Designing a minibinder against an NlpC/P60 domain

Target, an NlpC/P60 domain-containing protein from Alphaproteobacteria: MRALDDVHIANAARRWLGTPYRHQASCLGHGADCLGVIRGVWREVVGEEPQALPPYAPGWARGGDAGALGEAAARWLERETGPQDPPPPGRVLLFRLARQGPITHCGIMVEGGGFVHAYQNRAVTLSRFGRYWQARLAGVFRFPLTEG

Starting binder, 67 residues: MSETEEEIIFLKGRVDRLFYEIRDLSEEAARSGGGEARRLLRRVKELRSDMKETIEIIQENKAELDR

The two are predicted to dock like this:
């Protein structure tokens, strides 16, 4: 059951590949930012989003938005503890793009050692979970799947 | 485009941003005195280390593409 949920989540995330980048958007094929991909997968695998998100500044690294992504993840997703090398498919990954900075980026792990994410100037893309991203990993979370 | 080629493009953007942040902090440090200048220069040192690592990863990815 859990393994099938992981595959379902990973497949849902892969459908977002190629979606153009758009700040604060979550519209499959039309626009998404990194959080927008997470929100879209949430709608497919969990259900209605828990609340409307407040506006947030582009770039996420600016002071007013510092910590908001980590706080949202802690509130709405389930943090995983223990060894995760690599994290299993279907997991939400949070990153610090500056290694001593705030959590500013996120994506969803898929099969084959990669993850789906969106970043400015790129459509939603697949990146390998290699040395650069491993060094910047700030948290691993799973969707709260309670059907059973 | 391969995942390796896409990563190189992303990492080059990161290096560019680090370059400008280092420049800006260095200029601020030059305008600052004492403890504030030292604190800013410690941040610059950290960012330079991040940039060096990022450049190394770019070179590793380029070498991978050449194989």
């Amino acid at each position: 059951m859990r393994a099938l949920d992981d595959v379902h989540i990973a497949n849902a995330a892969r459908r977002w590949l190629g979606t153009p980048y758009r700040h604060q958007a979550s519209c499959l094929g039309h626009g998404a930012d990194c959080l927008g991909v997470i929100r879209g997968v949430w709608r497919e695998v969990v259900g209605e989003e828990p609340q409307a998100l407040p506006p947030y500044a582009p770039g996420w690294a600016r002071g007013g938005d510092a910590g908001a992504l980590g706080e949202a993840a802690a509130r709405w997703l389930e943090r995983e503890t223990g060894p995760q090398d690599p994290p299993p498919p279907g997991r939400v990954l949070l990153f610090r793009l500056a290694r001593q900075g705030p959590i500013t980026h996120c994506g969803i792990m898929v099969e084959g050692g990669g993850f789906v994410h969106a970043y400015q100037n790129r459509a939603v893309t697949l990146s390998r979970f290699g040395r650069y991203w491993q060094a910047r990993l700030a948290g691993v979370f799973r969707f709260p799947l309670t059907e059973g | 485009m391969s995942e390796t080629e896409e990563e190189i493009i992303f990492l080059k953007g990161r290096v560019d941003r680090l370059f400008y942040e280092i420049r800006d902090l260095s200029e601020e440090a030059a305008r600052s005195g004492g403890g504030e200048a030292r604190r800013l220069l410690r941040r610059v040192k950290e960012l330079r280390s991040d940039m060096k690592e990022t450049i190394e990863i770019i070179q590793e990815n380029k070498a991978e593409l050449d194989r």

The site combines the target's aromatic Tyr119, Tyr132 and Trp133 with several positively charged arginines. The binder meets it with two helices. The first lays Phe10 and Leu11 against the aromatic patch, and the second offers acidic side chains to target Arg99, Arg128, Arg131 and Arg136.

Every structure and change in binding here is a model's prediction, not a measurement. Each candidate is made from the template, meaning the best design so far, and compared with it.

1. Problem: Binder Glu3 rests on target Leu126, Asp50 forms a salt bridge with target Arg136, and Asn61 hydrogen-bonds to target Arg128. What does E3I/D50Y/N61W do? Solution: It is expected to hurt greatly, and the starting design stays as the template. The model cannot place this candidate reliably. Trading two polar partners of arginines for bulky rings is a plausible cause, though no substitution is tested alone.

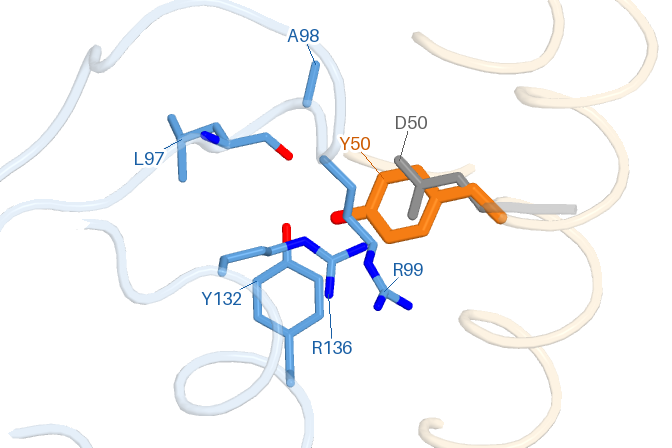
D50Y is overlaid on the template's pose near target Arg99 and Arg136, with the old side chain gray, the new one orange and target residues blue. These views use one predicted model apiece and draw its polar contacts as dashes; a bond that most other predictions lack is treated as absent in the text.

2. Problem: Binder Glu3 touches target Leu126, Glu7 pairs with target Arg128, and Arg14 hydrogen-bonds to the target's Tyr132 and Leu97 backbone. How does E3V/E7D/R14Q fare? Solution: By the model it is more likely to bind, and it becomes the template. Val3 lies along target Leu126, Ser127 and Arg128. Asp7 keeps the salt bridge, and binder Thr4 gains a hydrogen bond to the same arginine. Gln14 only grazes target Tyr132, and binder Glu53 loses target Arg136. A closer fit along the target's strand may outweigh these losses.

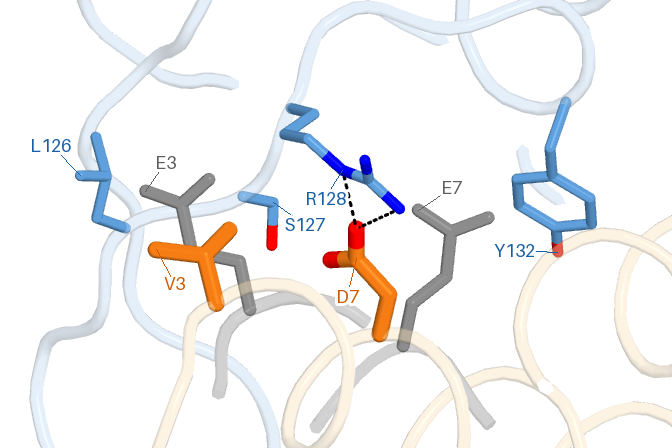
E3V/E7D appears beside target Leu126, Ser127, Arg128 and Tyr132.

3. Problem: Binder Asp50 still pairs with target Arg136. What follows from D50H alone? Solution: The candidate is far less likely to bind, by the model, and is dropped. No dependable pose emerges. Histidine is larger and lacks the negative charge, so this isolated substitution suggests that the position needs a compact acid facing the arginine.

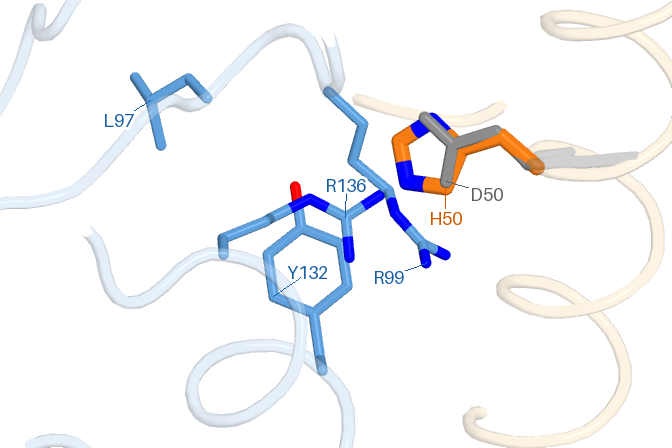
D50H is overlaid on the template's pose near target Arg99, Tyr132 and Arg136.

4. Problem: Binder Ile9 brushes target Arg122, Asp50 pairs with target Arg136, and Glu53 bridges target Arg99 and Arg131. What about I9W/D50E/E53S? Solution: A large loss is predicted, so the template stands. The binder's placement is uncertain. Keeping the charge at position 50 is not enough here: the longer acid may fit poorly, but the missing Glu53 charge or the bulky tryptophan could also be responsible.

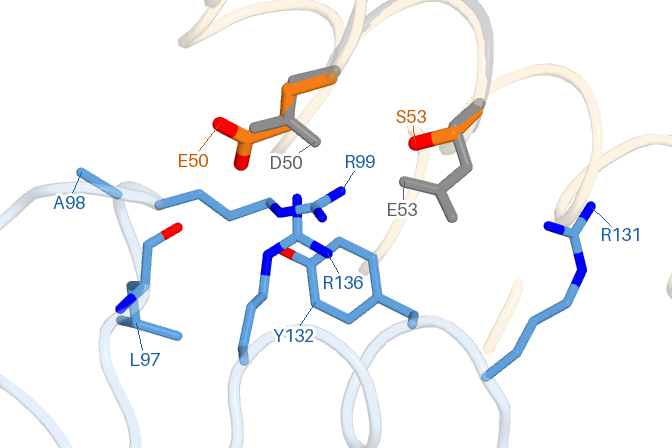
D50E/E53S is overlaid on the template's pose beside target Arg99, Arg131 and Arg136.

5. Problem: Binder Phe10 nestles against target Tyr119, Tyr132 and Trp133, Glu53 pairs with target Arg99 and Arg131, and Ile57 leans on target Arg131 and Tyr132. Does F10T/E53W/I57E help or hurt? Solution: It is expected to hurt badly and is discarded. The model finds no convincing arrangement, perhaps because both helices give up nonpolar contact while the Glu53 salt bridges disappear.

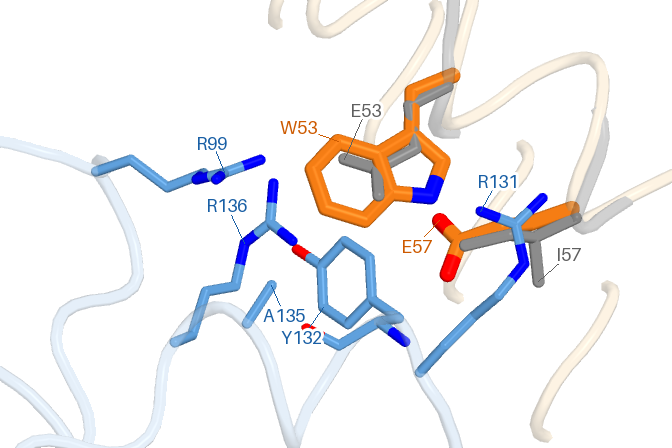
E53W/I57E is overlaid on the template's pose near target Arg99, Arg131 and Tyr132.

6. Problem: Binder Gly33 sits in a loop with no lasting target contact, Glu53 pairs with target Arg99 and Arg131, and Glu60 also pairs with that Arg131. What does G33S/E53R/E60R bring? Solution: The model finds binding far less likely, and the template is kept. There is no trustworthy pose to inspect, but two new positive charges facing target arginines make repulsion the likely reason.

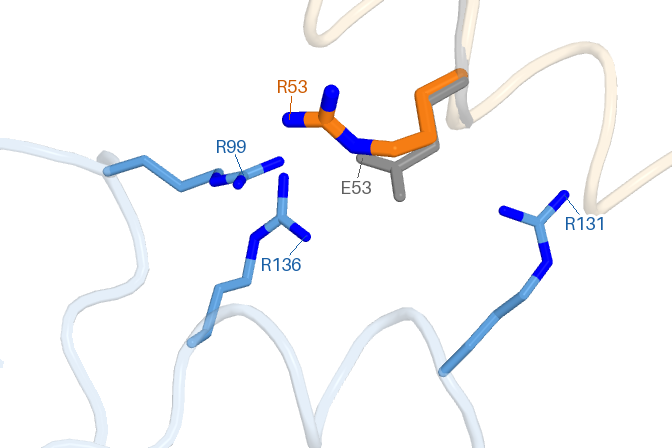
E53R is overlaid on the template's pose among target Arg99, Arg131 and Arg136.

7. Problem: Binder Leu11 rests on target Tyr132, Gln14 grazes that ring, and Glu46 just reaches target Gln100. How does L11F/Q14L/E46D compare? Solution: It is expected to hurt and is set aside. Phe11 and Leu14 both contact target Tyr132, while Asp46 has no steady partner. Binder Phe10 trades target Tyr132 for Arg122, and binder Glu6 loses its salt bridge to that arginine. The new side chains may crowd Phe10, at a cost not repaid when binder Glu53 regains target Arg136.

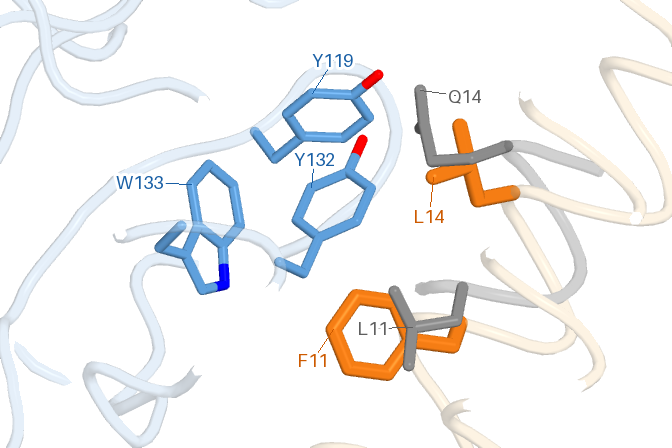
L11F/Q14L is shown with target Tyr119, Tyr132 and Trp133.

8. Problem: Ser2, in the binder's opening loop, has no steady target contact. What does S2K do? Solution: It is expected to help, and this candidate becomes the template. Lys2 itself only skims target Arg128. Binder Met1, however, now makes a backbone-to-backbone hydrogen bond with target Gly112 and settles against target Gly113 and Leu126. Binder Val3 gives up target Leu126 and Ser127, and binder Thr4 loses its hydrogen bond. The benefit seems indirect, arising from a repositioned N-terminus.

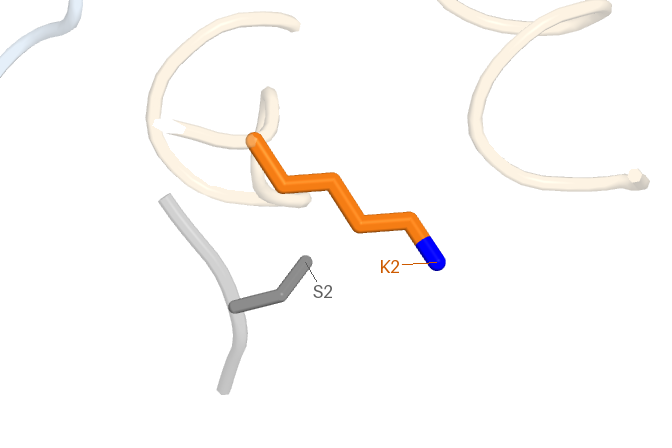
S2K is shown with the earlier binder overlaid on the new pose and no target residue near enough to draw.

9. Problem: Binder Glu6 forms a salt bridge with target Arg122, Leu18 has no regular target partner, and Thr54 touches target Tyr132. What comes of E6Q/L18F/T54I? Solution: Binding is more likely, by the model, and all three substitutions enter the template. Gln6 hydrogen-bonds to target Arg122, Phe18 reaches target Ala98, and Ile54 lies against target Tyr132. Binder Glu53 switches from target Arg131 to Arg136. Added nonpolar contact may explain the gain, although the contributions cannot be separated.

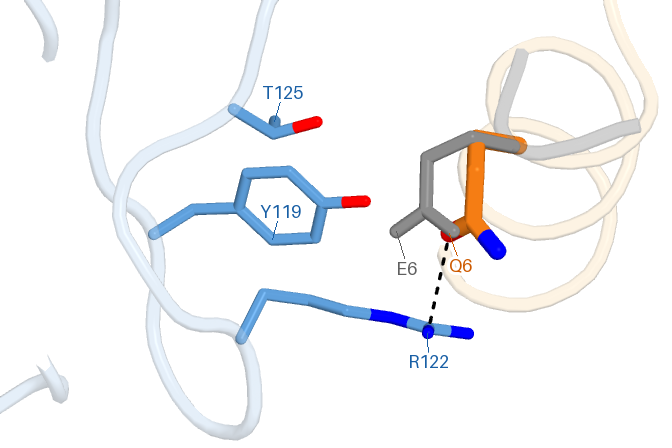
E6Q appears with target Tyr119, Arg122 and Thr125.

10. Problem: Binder Glu46 lies against target Gln100, while binder Ser49 and Gln59 make no sustained contact. What is the effect of E46Q/S49A/Q59E? Solution: Predicted binding is about the same, so the template stays. Gln46 keeps the contact, Ala49 and Glu59 remain unengaged, and binder Glu53 regains target Arg131. A neutral glutamine partner probably has little need for a charge at position 46.

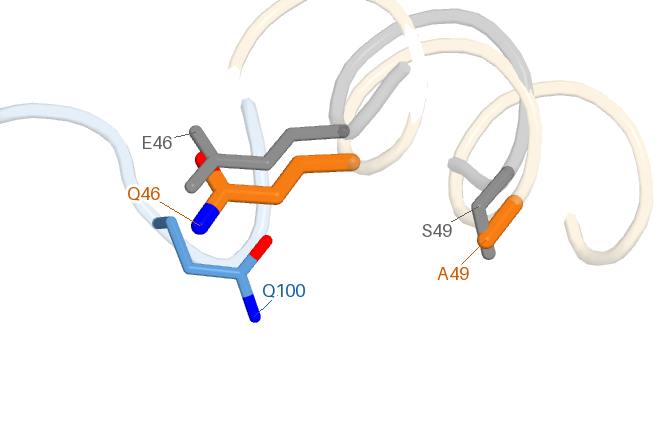
E46Q/S49A is shown with target Gln100.

11. Problem: Binder Val3 touches target Arg128, Phe18 touches target Ala98, and Ala63 has no steady partner. How does V3P/F18L/A63E fare? Solution: It is expected to hurt severely and is not kept. Pro3 still meets target Arg128, but Leu18 loses the Ala98 contact. Binder Asp50 and Glu53 both lose target Arg136, and Asp50 also loses a hydrogen bond to the target's Arg99 backbone. Phe18 may help seat this end of the interface, though the other substitutions could contribute.

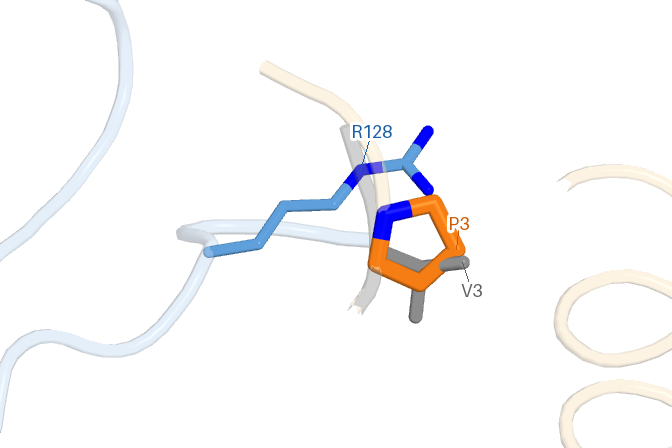
V3P appears beside target Arg128.

12. Problem: Binder Phe10 occupies the target's aromatic patch, Glu46 touches target Gln100, and Ile54 touches target Tyr132. What happens with F10T/E46M/I54R? Solution: By the model, binding becomes far less likely, and the template holds. The binder adopts a different pose, with Thr10 brushing target Leu17 and Gly18, Met46 brushing target Gln120, and Arg54 hydrogen-bonding to target Thr125. A small polar residue and a charged one probably cannot hold the aromatic patch as the originals do.

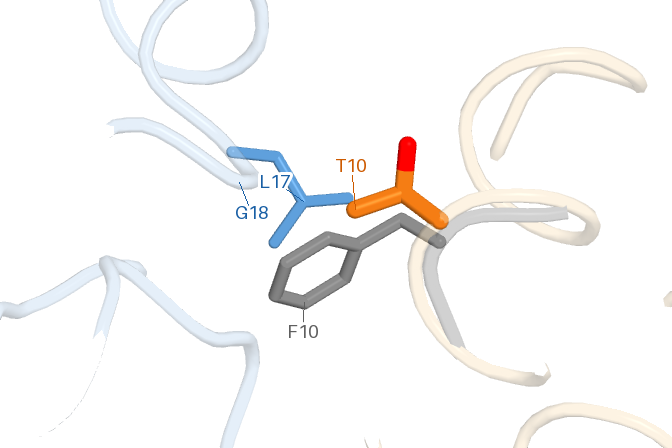
F10T is shown near target Leu17 and Gly18, with the earlier binder overlaid on the new pose.

13. Problem: Binder Glu46 rests against target Gln100. What does E46Q do alone? Solution: It is expected to make little difference and is not adopted. Gln46 keeps the contact and adds a hydrogen bond to the same residue. Such a bond may earn little because both amides could otherwise bond to water.

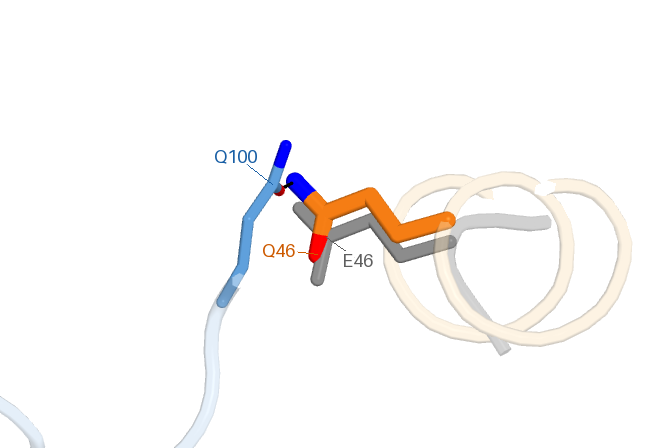
E46Q appears beside target Gln100.

14. Problem: Binder Asp7 hydrogen-bonds to the backbone of target Arg128, Gln14 now hydrogen-bonds to target Tyr132, and Glu60 pairs with target Arg131. What about D7T/Q14N/E60T? Solution: This candidate is much less likely to bind, by the model, and is dropped. Its position on the target is unresolved. Two acids vanish and the replacements have less reach, so several polar links may break together.

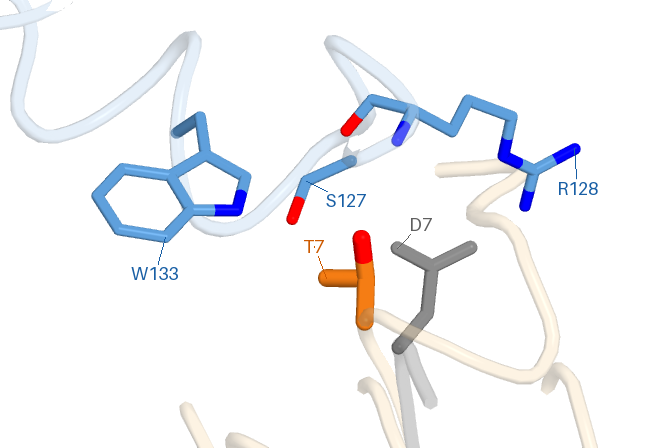
D7T is overlaid on the template's pose near target Ser127, Arg128 and Trp133.

15. Problem: Ser26, in the binder's first helix, makes no lasting target contact. What follows from S26T? Solution: The model sees essentially no change, and the template remains. Thr26 also stays clear of the target, which probably explains the result. Binder Glu53 picks up target Arg131 without evident benefit.

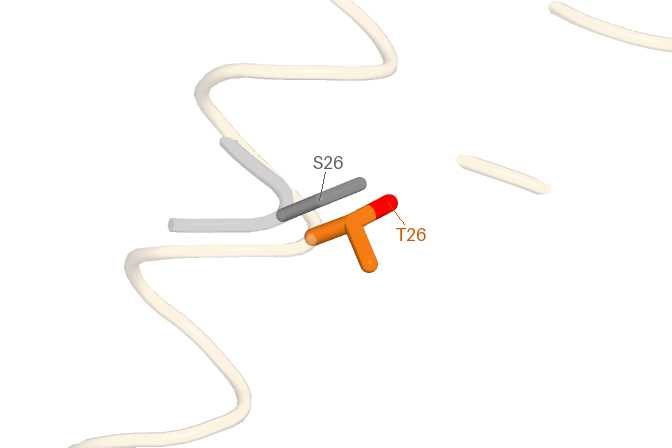
S26T is shown with no target residue close enough to draw.

16. Problem: Binder Met1 bonds to the target's Gly112 backbone and lies across its Gly113, Leu126, Ser127 and Arg128. Binder Leu11 and Ile57 touch target Tyr132, and Ile57 also touches target Arg131. How does M1E/L11Y/I57L compare? Solution: It is expected to hurt greatly and is rejected. Glu1 retains only target Arg128, while Tyr11 and Leu57 touch only target Tyr132. Binder Asp7 loses its backbone bond, and binder Glu53 loses target Arg136. Glutamate plausibly releases the N-terminal anchor, though it is not tested alone.

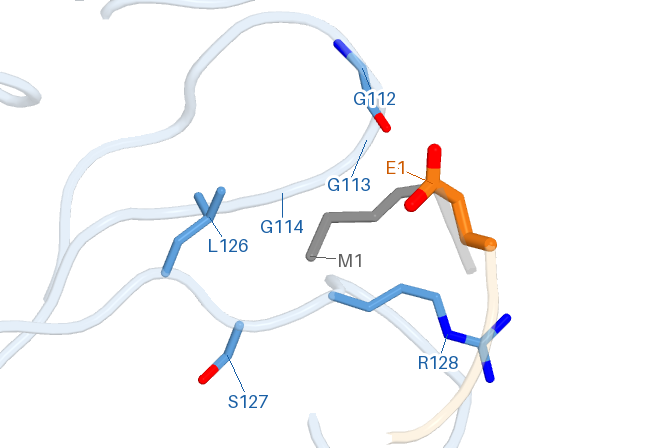
M1E appears with target Gly112, Gly113, Leu126, Ser127 and Arg128.

17. Problem: Gln59, in the binder's second helix, has no steady target partner. What does Q59E do alone? Solution: Binding is predicted to be about as likely as before, and the template is unchanged. Glu59 finds no partner either, suggesting that extra negative charge does little unless it faces a target arginine.

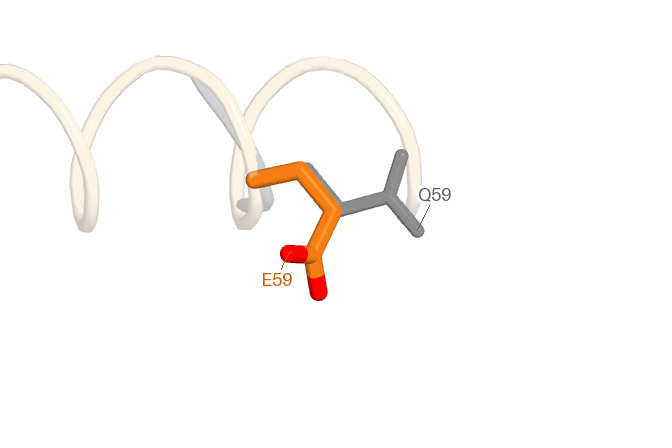
Q59E is shown with no target residue near enough to include.

The best design is candidate 9, which carries S2K/E3V/E6Q/E7D/R14Q/L18F/T54I. By the model it is far more likely to bind than the start, and its interface is predicted with confidence.

Final binder: MKVTEQDIIFLKGQVDRFFYEIRDLSEEAARSGGGEARRLLRRVKELRSDMKEIIEIIQENKAELDR

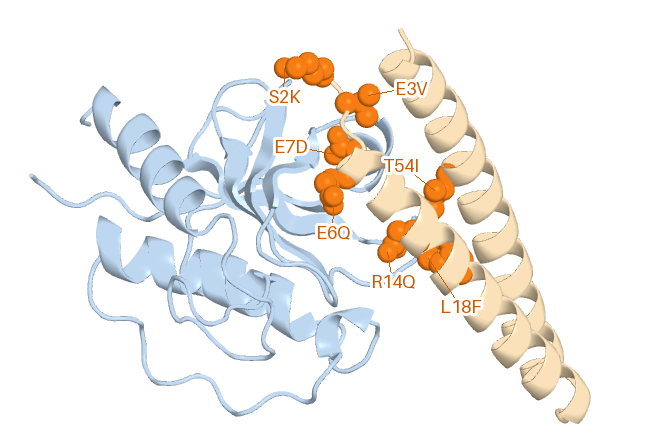
The final complex shows the target in pale blue, the binder in pale orange and side chains that differ from the start as orange spheres.

For this target, the predictions favor a nonpolar center flanked by well-placed acids. The center uses an aromatic ring at binder position 10 against target Tyr119, Tyr132 and Trp133, with aliphatic side chains at 11, 54 and 57 around that Tyr132. Among the acids, binder Asp50 facing target Arg136 has the clearest support. Binder Glu53, Glu60 and Glu64 also pair with arginines, although position 64 is never varied.

At the edges, the favored binder has Met1 anchored by target Gly112 and Leu126, Phe18 on target Ala98, and hydrogen-bonding side chains at 6, 7, 14 and 61. Most of that evidence comes from combined substitutions. Conservative changes at binder positions 26 and 59, and glutamine at 46, appear neutral. The predictions argue against replacing Asp50, removing or reversing the charges at 53 and 60, shrinking Phe10, or putting charged side chains into the nonpolar center or at position 1.